Client: How does a binder grip a site made largely of loops, where greasy side chains and an exposed tryptophan lie among positive charges and backbone groups that need hydrogen bonds? The target is a PEBP-like protein from Aspergillus.

Target sequence: MPTNFNVDRAMAVIRNEHRKLLTLTFSSHFIYPGQFVSKRDAAHPPRMSFPRLKGNGTYMIVCLDLDAPFPSCRVLGPKCHWIQSGLEPIMSENGHFFLRVAAPFIANYVGPNPLPGSSPHRYLFILYEQPAGFEITRSSPTGGKKMGVWSRLRFDLDGWAREIGLGPVVGANYFVSK

Starting minibinder, 76 residues: QRSLVDRYKSALRQLRDRVADPSALDSFLALVQQAADDDDDDDDDDEDRRSLQRLFKIFARHSGVSPEVTDALLAQ

Structure prediction before any mutation:
């Protein structure tokens, strides 16, 4: 896998800045960093929360498989599994902020699907504040069309982030699946 | 109908025959097949073709195959 500043930064956040840990919930279970989650439990997007969301802010999530096609040979990594803009904070009864999808996806969610016999792959979730002046129609060329399988492989997150003016990592977490 | 994946399978197999350790190419072929099984082939376009050519070149370079051989395989 080629060097990626955003990936390296997100992993450093997870290791060293626990206040920036993004909460992921699958089937009512909170995910510890590096926790195993089955393909079935991760077939659909997780519920996401973060304690320091700005109530009037708009957010993005990027999900990457770091280990395509195998952890021992990651030449096709990172594989893009989700890019969702237009995430809006919603305060629950308990005072927690959750992120609600309020715009079309840029890359539709696909769940983990490592090749049979692979060791677990790392699925990294990176939360960003949506850039000022972001225009979904220019950045989502499909207008709701699914991201092609080939465009997902070797995804250039650093290049895309520069193109849209993406700011620093707000929060991150990951799980492993097989 | 023949898909984009089907057109590249022959080139991928020929690339595999030219490498000392085909394990990375076997992994790529498996991933290509899994992706084809999970996807609808009706949406092939120029962007998909460019993406697959890019990935093929990445694998060829990783496997030590010359650009000239790579281009010949891509030309069909």
């Amino acid at each position: 896998m080629p060097t990626n500043f955003n990936v390296d930064r997100a992993m450093a956040v997870i290791r060293n800045e626990h206040r920036k840990l993004l909460t992921l919930t699958f089937s009512s279970h909170f995910i510890y960093p590096g926790q195993f989650v089955s393909k079935r439990d991760a077939a659909h997007p997780p519920r996401m929360s973060f304690p320091r969301l700005k109530g009037n802010g708009t957010y993005m999530i990027v999900c990457l498989d770091l280990d395509a096609p195998f952890p021992s040979c990651r030449v096709l990594g990172p594989k893009c599994h989700w890019i969702q803009s237009g995430l809006e904070p919603i305060m629950s009864e308990n005072g927690h902020f959750f992120l609600r999808v309020a715009a079309p996806f840029i890359a539709n969610y696909v769940g983990p699907n490592p090749l049979p016999g692979s060791s677990p792959h790392r699925y990294l979730f990176i939360l960003y504040e949506q850039p000022a002046g972001f225009e979904i129609t220019r950045s989502s060329p499909t207008g709701g069309k699914k991201m092609g399988v080939w465009s997902r492989l070797r995804f250039d997150l650093d290049g895309w982030a520069r193109e849209i003016g993406l700011g620093p990592v707000v929060g991150a977490n990951y799980f492993v699946s097989k | 109908q023949r898909s984009l994946v089907d057109r590249y399978k022959s080139a991928l197999r020929q690339l595999r025959d030219r490498v000392a350790d085909p394990s990375a190419l076997d992994s790529f072929l498996a991933l290509v097949q899994q992706a084809a099984d999970d996807d609808d082939d009706d949406d092939d376009d120029d962007e998909d073709r460019r993406s697959l050519q890019r990935l093929f070149k990445i694998f060829a370079r990783h496997s030590g195959v010359s650009p000239e051989v790579t281009d010949a395989l891509l030309a069909q």

Consultant: Mainly with its second and third helices. Binder L31, L52 and L55 cover a patch formed by target L76, W150 and L153, while binder Q34 and D38 hydrogen-bond to target N113. All structures and outcomes here are computed predictions, with no binding measured. Each candidate is built on the best design so far, the incumbent.

Client: What does S51A do in helix 3?

Consultant: It is predicted to be harmless, and the incumbent stays. Alanine loses serine's hydrogen bond to target S151 but still touches W150, suggesting that the bond contributes little.

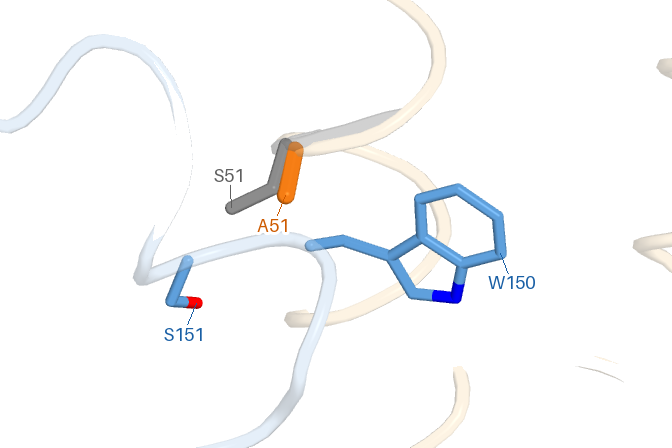
S51A beside target W150 and S151, with the old side chain gray, the new one orange and target residues blue. These views use one predicted model apiece and draw its polar contacts as dashes; a bond that most other predictions lack is treated as absent in the text.

Client: And D45Q+S51H+F59Y?

Consultant: Predicted affinity falls. In the incumbent, loop residue D45 has no lasting partner, S51 meets target W150 and S151, and F59 covers target V75 and L76. The candidate cannot be placed reliably, so the cause stays unclear.

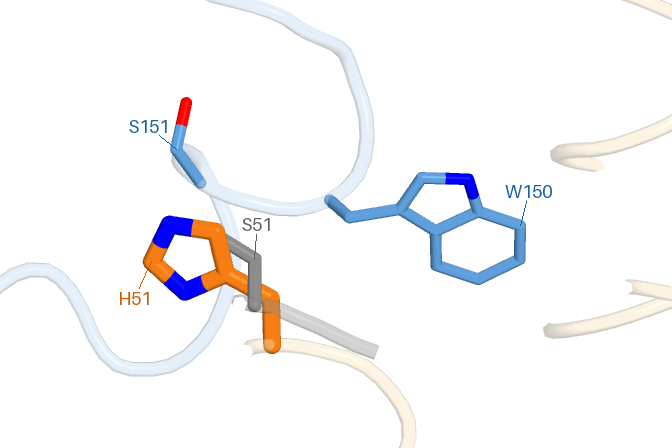
S51H with target W150 and S151.

Client: What about Q34L+D38H+D48Y?

Consultant: It scores far below the incumbent, with no dependable bound arrangement. Binder Q34 and D38 both hydrogen-bond to target N113, and D48 lies against target W150. Leucine's side chain cannot replace glutamine's bond, though any of the substitutions could be responsible.

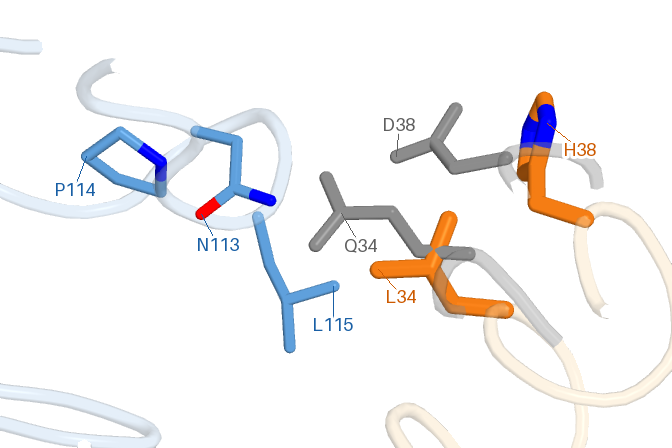
Q34L+D38H near target N113, P114 and L115.

Client: How does S51T fare?

Consultant: It is predicted to impair binding severely. Serine's contacts with target W150 and S151 give way to an uncertain placement. Since alanine is tolerated, a lost hydrogen bond is an unlikely explanation. Threonine branches right beside the backbone, which may fit this helical position poorly.

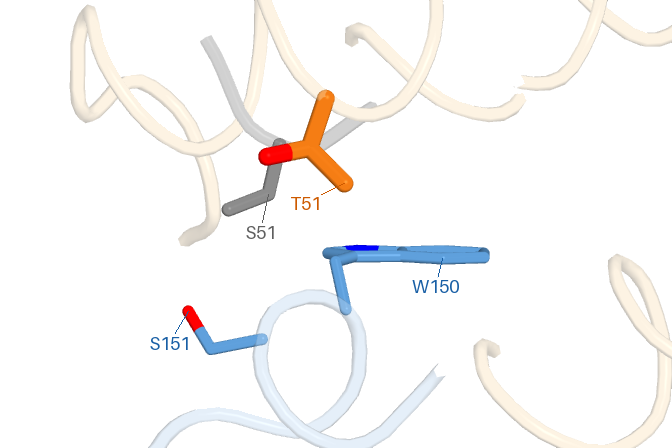
S51T next to target W150 and S151.

Client: What happens with V5A+S27D+L55P?

Consultant: Predicted affinity falls steeply, and the new contacts are unresolved. Binder V5 in helix 1 normally touches target W150, S27 meets P69 and F70, and L55 spans W150, L153 and R154. Proline probably disrupts helix 3, and aspartate brings charge to a nonpolar patch, but neither effect is isolated.

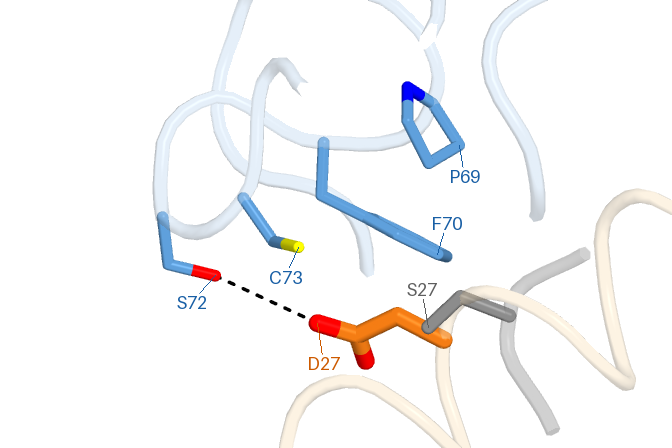
S27D with target P69, F70, S72 and C73.

Client: And L31I+R54W+L55D?

Consultant: This is predicted to be very harmful, leaving no trustworthy complex. Binder L31 rests on target L76 and L153, and binder R54 hydrogen-bonds to the L153 backbone. Burying aspartate in place of the greasy L55 is one plausible cost, because a charge resists giving up its water.

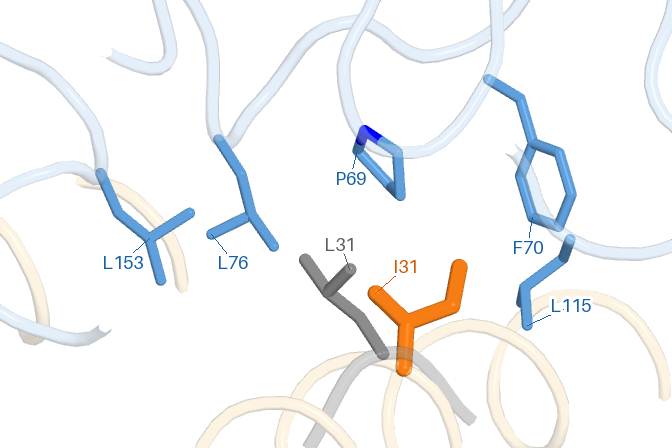
L31I among target P69, F70, L76, L115 and L153.

Client: What does H62L change?

Consultant: Predicted affinity holds about level, so it is not adopted. Histidine in helix 3 leans on target V75, whereas leucine only grazes target R154. That histidine contact seems dispensable here.

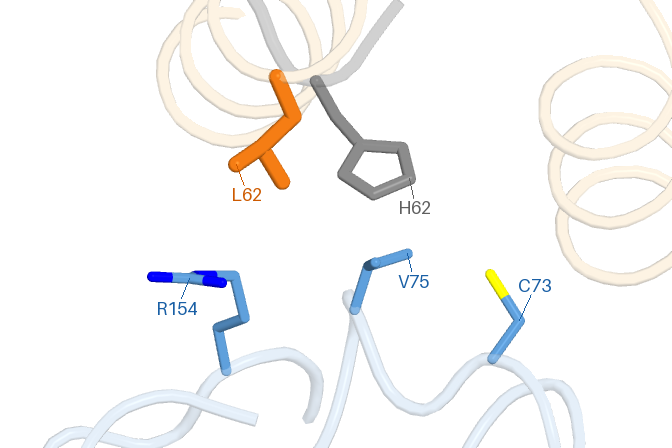
H62L near target C73, V75 and R154.

Client: How about F28R+S51Y?

Consultant: The pair is predicted to diminish binding greatly, and its position on the target is uncertain. Arginine puts charge where binder F28 covers target L76, while tyrosine adds a large ring beside target W150 and S151. Either could be at fault.

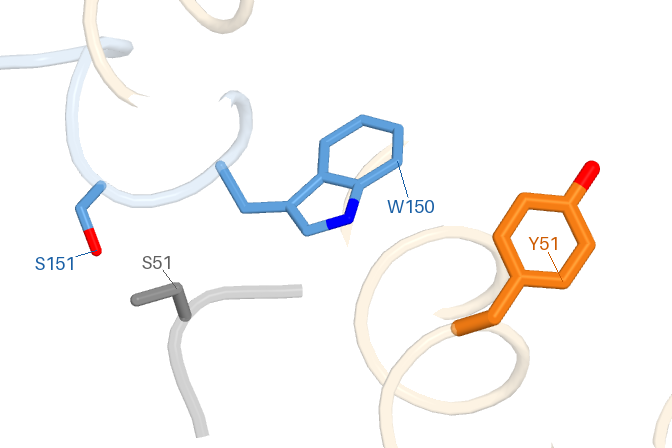
S51Y laid onto the earlier design's pose, beside target W150 and S151.

Client: What does A35L do in helix 2?

Consultant: Predicted affinity rises sharply, making this the incumbent. Alanine touches target V149 and W150, while leucine reaches W150 and L153, probably filling hydrophobic space that a methyl group leaves empty. Binder A36 also gains target W150 and D39 gains V149, although F59 loses L76.

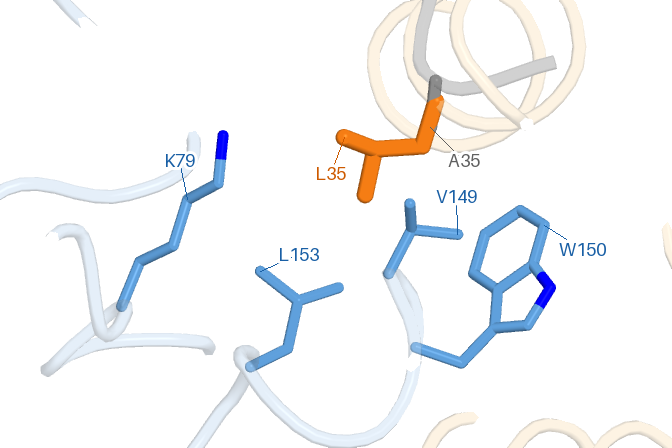
A35L with target K79, V149, W150 and L153.

Client: And A24L+L31Y+S51H?

Consultant: It scores above the incumbent, and all three substitutions carry forward. Where alanine barely reaches target C73, L24 lies against both F70 and C73. Binder Y31 keeps target P69 and L153 and adds L76, while H51 adds S151 to its W150 contact. Elsewhere, binder I58 gains target V75 and L76, S27 loses P69, and binder R54 comes near the similarly charged target R154. Broader nonpolar coverage may outweigh those costs, but the credit belongs to the set.

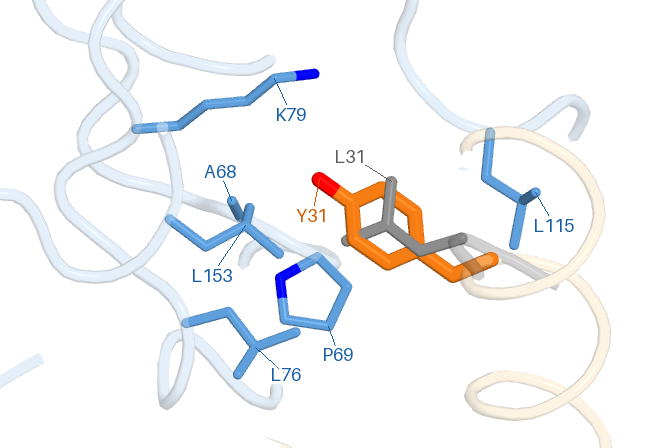
L31Y among target P69, L76, L115 and L153.

Client: What comes of S27E?

Consultant: Predicted binding is essentially unchanged, and serine stays. Both side chains touch target F70, and the added charge finds no new partner.

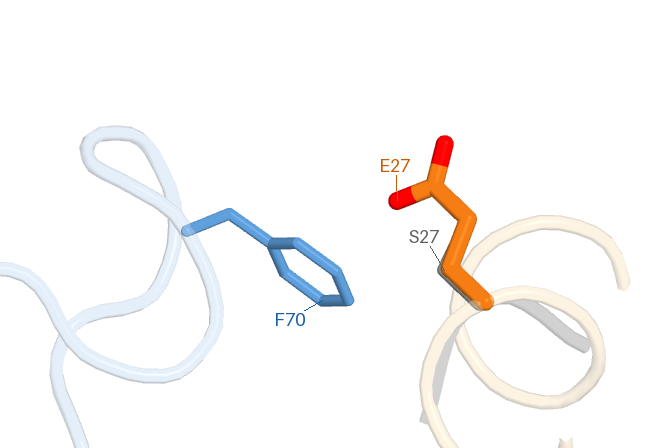
S27E beside target F70.

Client: How does D38P+E47Y+H62R compare?

Consultant: It scores far below the incumbent and has no reliable placement. Beforehand, binder D38 only brushes target N113 and V149, E47 brushes S151, and H62 sits on C73 and V75. Proline may distort the end of helix 2, or arginine may suit that nonpolar patch badly.

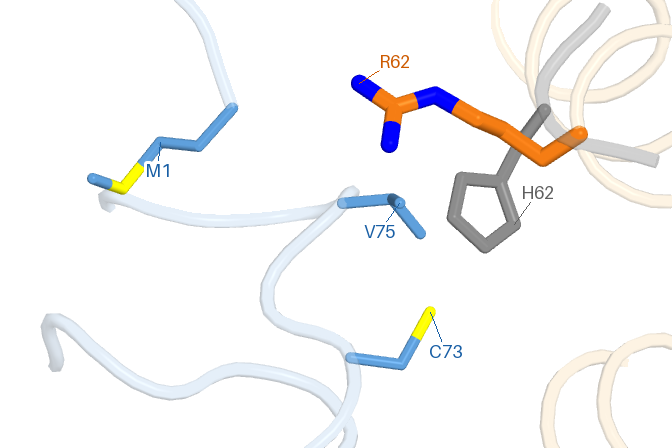
H62R with target C73 and V75.

Client: What about L24Q+Q34N+R54H?

Consultant: These are predicted to impair binding heavily. Binder Q24 still meets target F70 and C73, but offers them a polar amide. The shorter N34 gives up target L115 and hardly reaches N113. Binder H54 removes the like-charge pairing with target R154 but holds no steady contact, and D48 loses target W150. Poorer packing seems to outweigh any electrostatic relief.

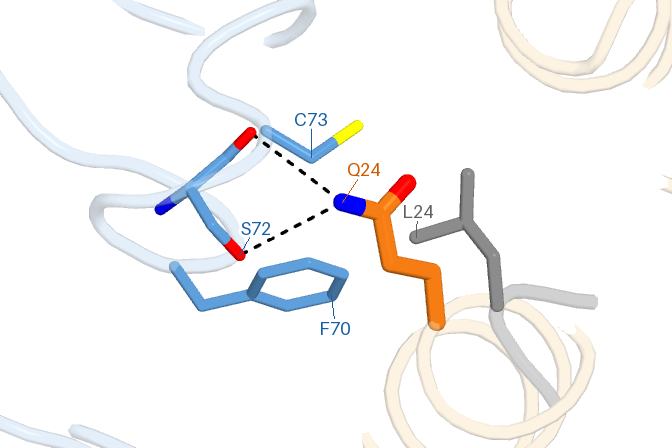
L24Q near target F70, S72 and C73.

Client: And V5F+E47S+I58Q?

Consultant: Predicted affinity falls a long way. Binder F5 loses valine's contact with target W150, and S47 loses a faint one with S151. Q58 hydrogen-bonds to target R154 but abandons V75 and L76. Although binder F59 gains target C73, Y31 loses L153, D48 loses W150 and H51 loses S151. A new hydrogen bond apparently cannot repay so much lost packing.

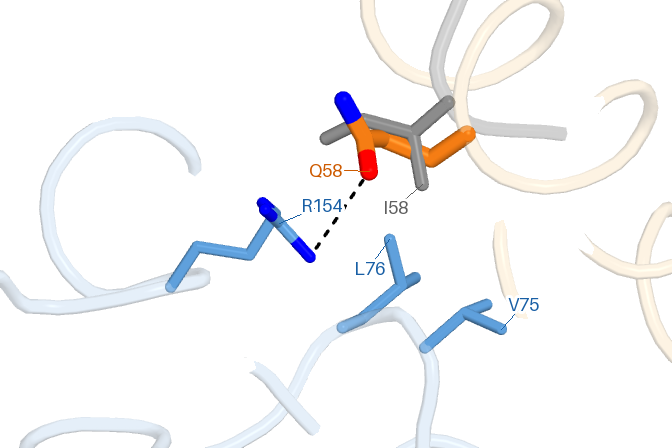
I58Q with target V75, L76 and R154.

Client: What does D38E+L55Y give?

Consultant: It is predicted to boost binding and becomes the incumbent. The longer E38 hydrogen-bonds to target N113, which aspartate only skims. Where leucine covers target L76, W150 and L153, Y55 lies against L76, L153 and R154 and hydrogen-bonds to the backbone of W150 and L153. Tyrosine plausibly suits this spot by pairing a greasy ring with a polar tip, though its share cannot be separated from glutamate's. Binder F28 gains target P69 and L35 gains V149, while Y31 and I58 lose L76.

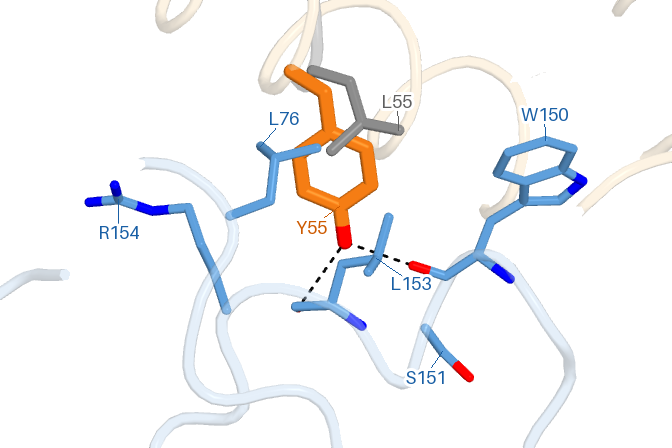
L55Y among target L76, W150, S151, L153 and R154.

Client: Which design is best overall?

Consultant: The one carrying A24L+L31Y+A35L+D38E+S51H+L55Y. Its predicted binding is far above the start's, and its interface is modelled with confidence.

Final sequence: QRSLVDRYKSALRQLRDRVADPSLLDSFLAYVQQLADEDDDDDDDDEDRRHLQRYFKIFARHSGVSPEVTDALLAQ

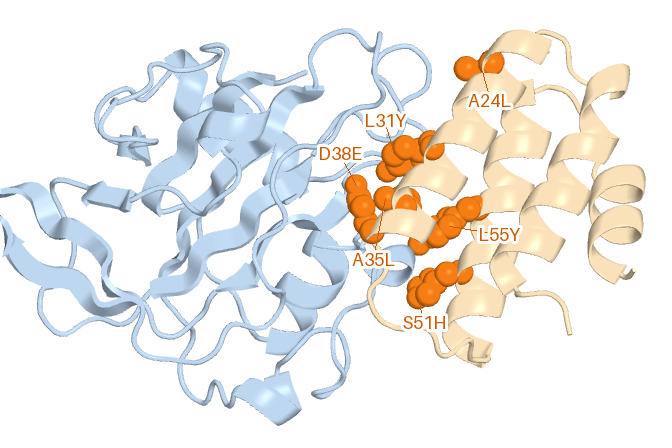
The whole final complex, with the target pale blue, the binder pale orange and side chains that differ from the start as orange spheres.

Client: So what does this target want from a binder?

Consultant: The predictions favor broad hydrophobic coverage, supported by hydrogen bonds that preserve the packing. The clearest case is leucine at binder position 35, against target V149, W150 and L153. With support only from combined substitutions, they also favor L24 on target F70 and C73, Y31 on P69, L115 and L153, I58 on V75, and Y55 reaching the backbone of W150 and L153. Binder Q34 and E38 supply polar groups with enough reach for target N113, and D40 forms a salt bridge with target K146.

Binder position 51 accepts serine, alanine or, in suitable company, histidine, but threonine is strongly disfavored. Less certainly, the predictions argue against proline in the contacting helices, and against charges or amides replacing the hydrophobic side chains at binder positions 24, 28, 55 and 58.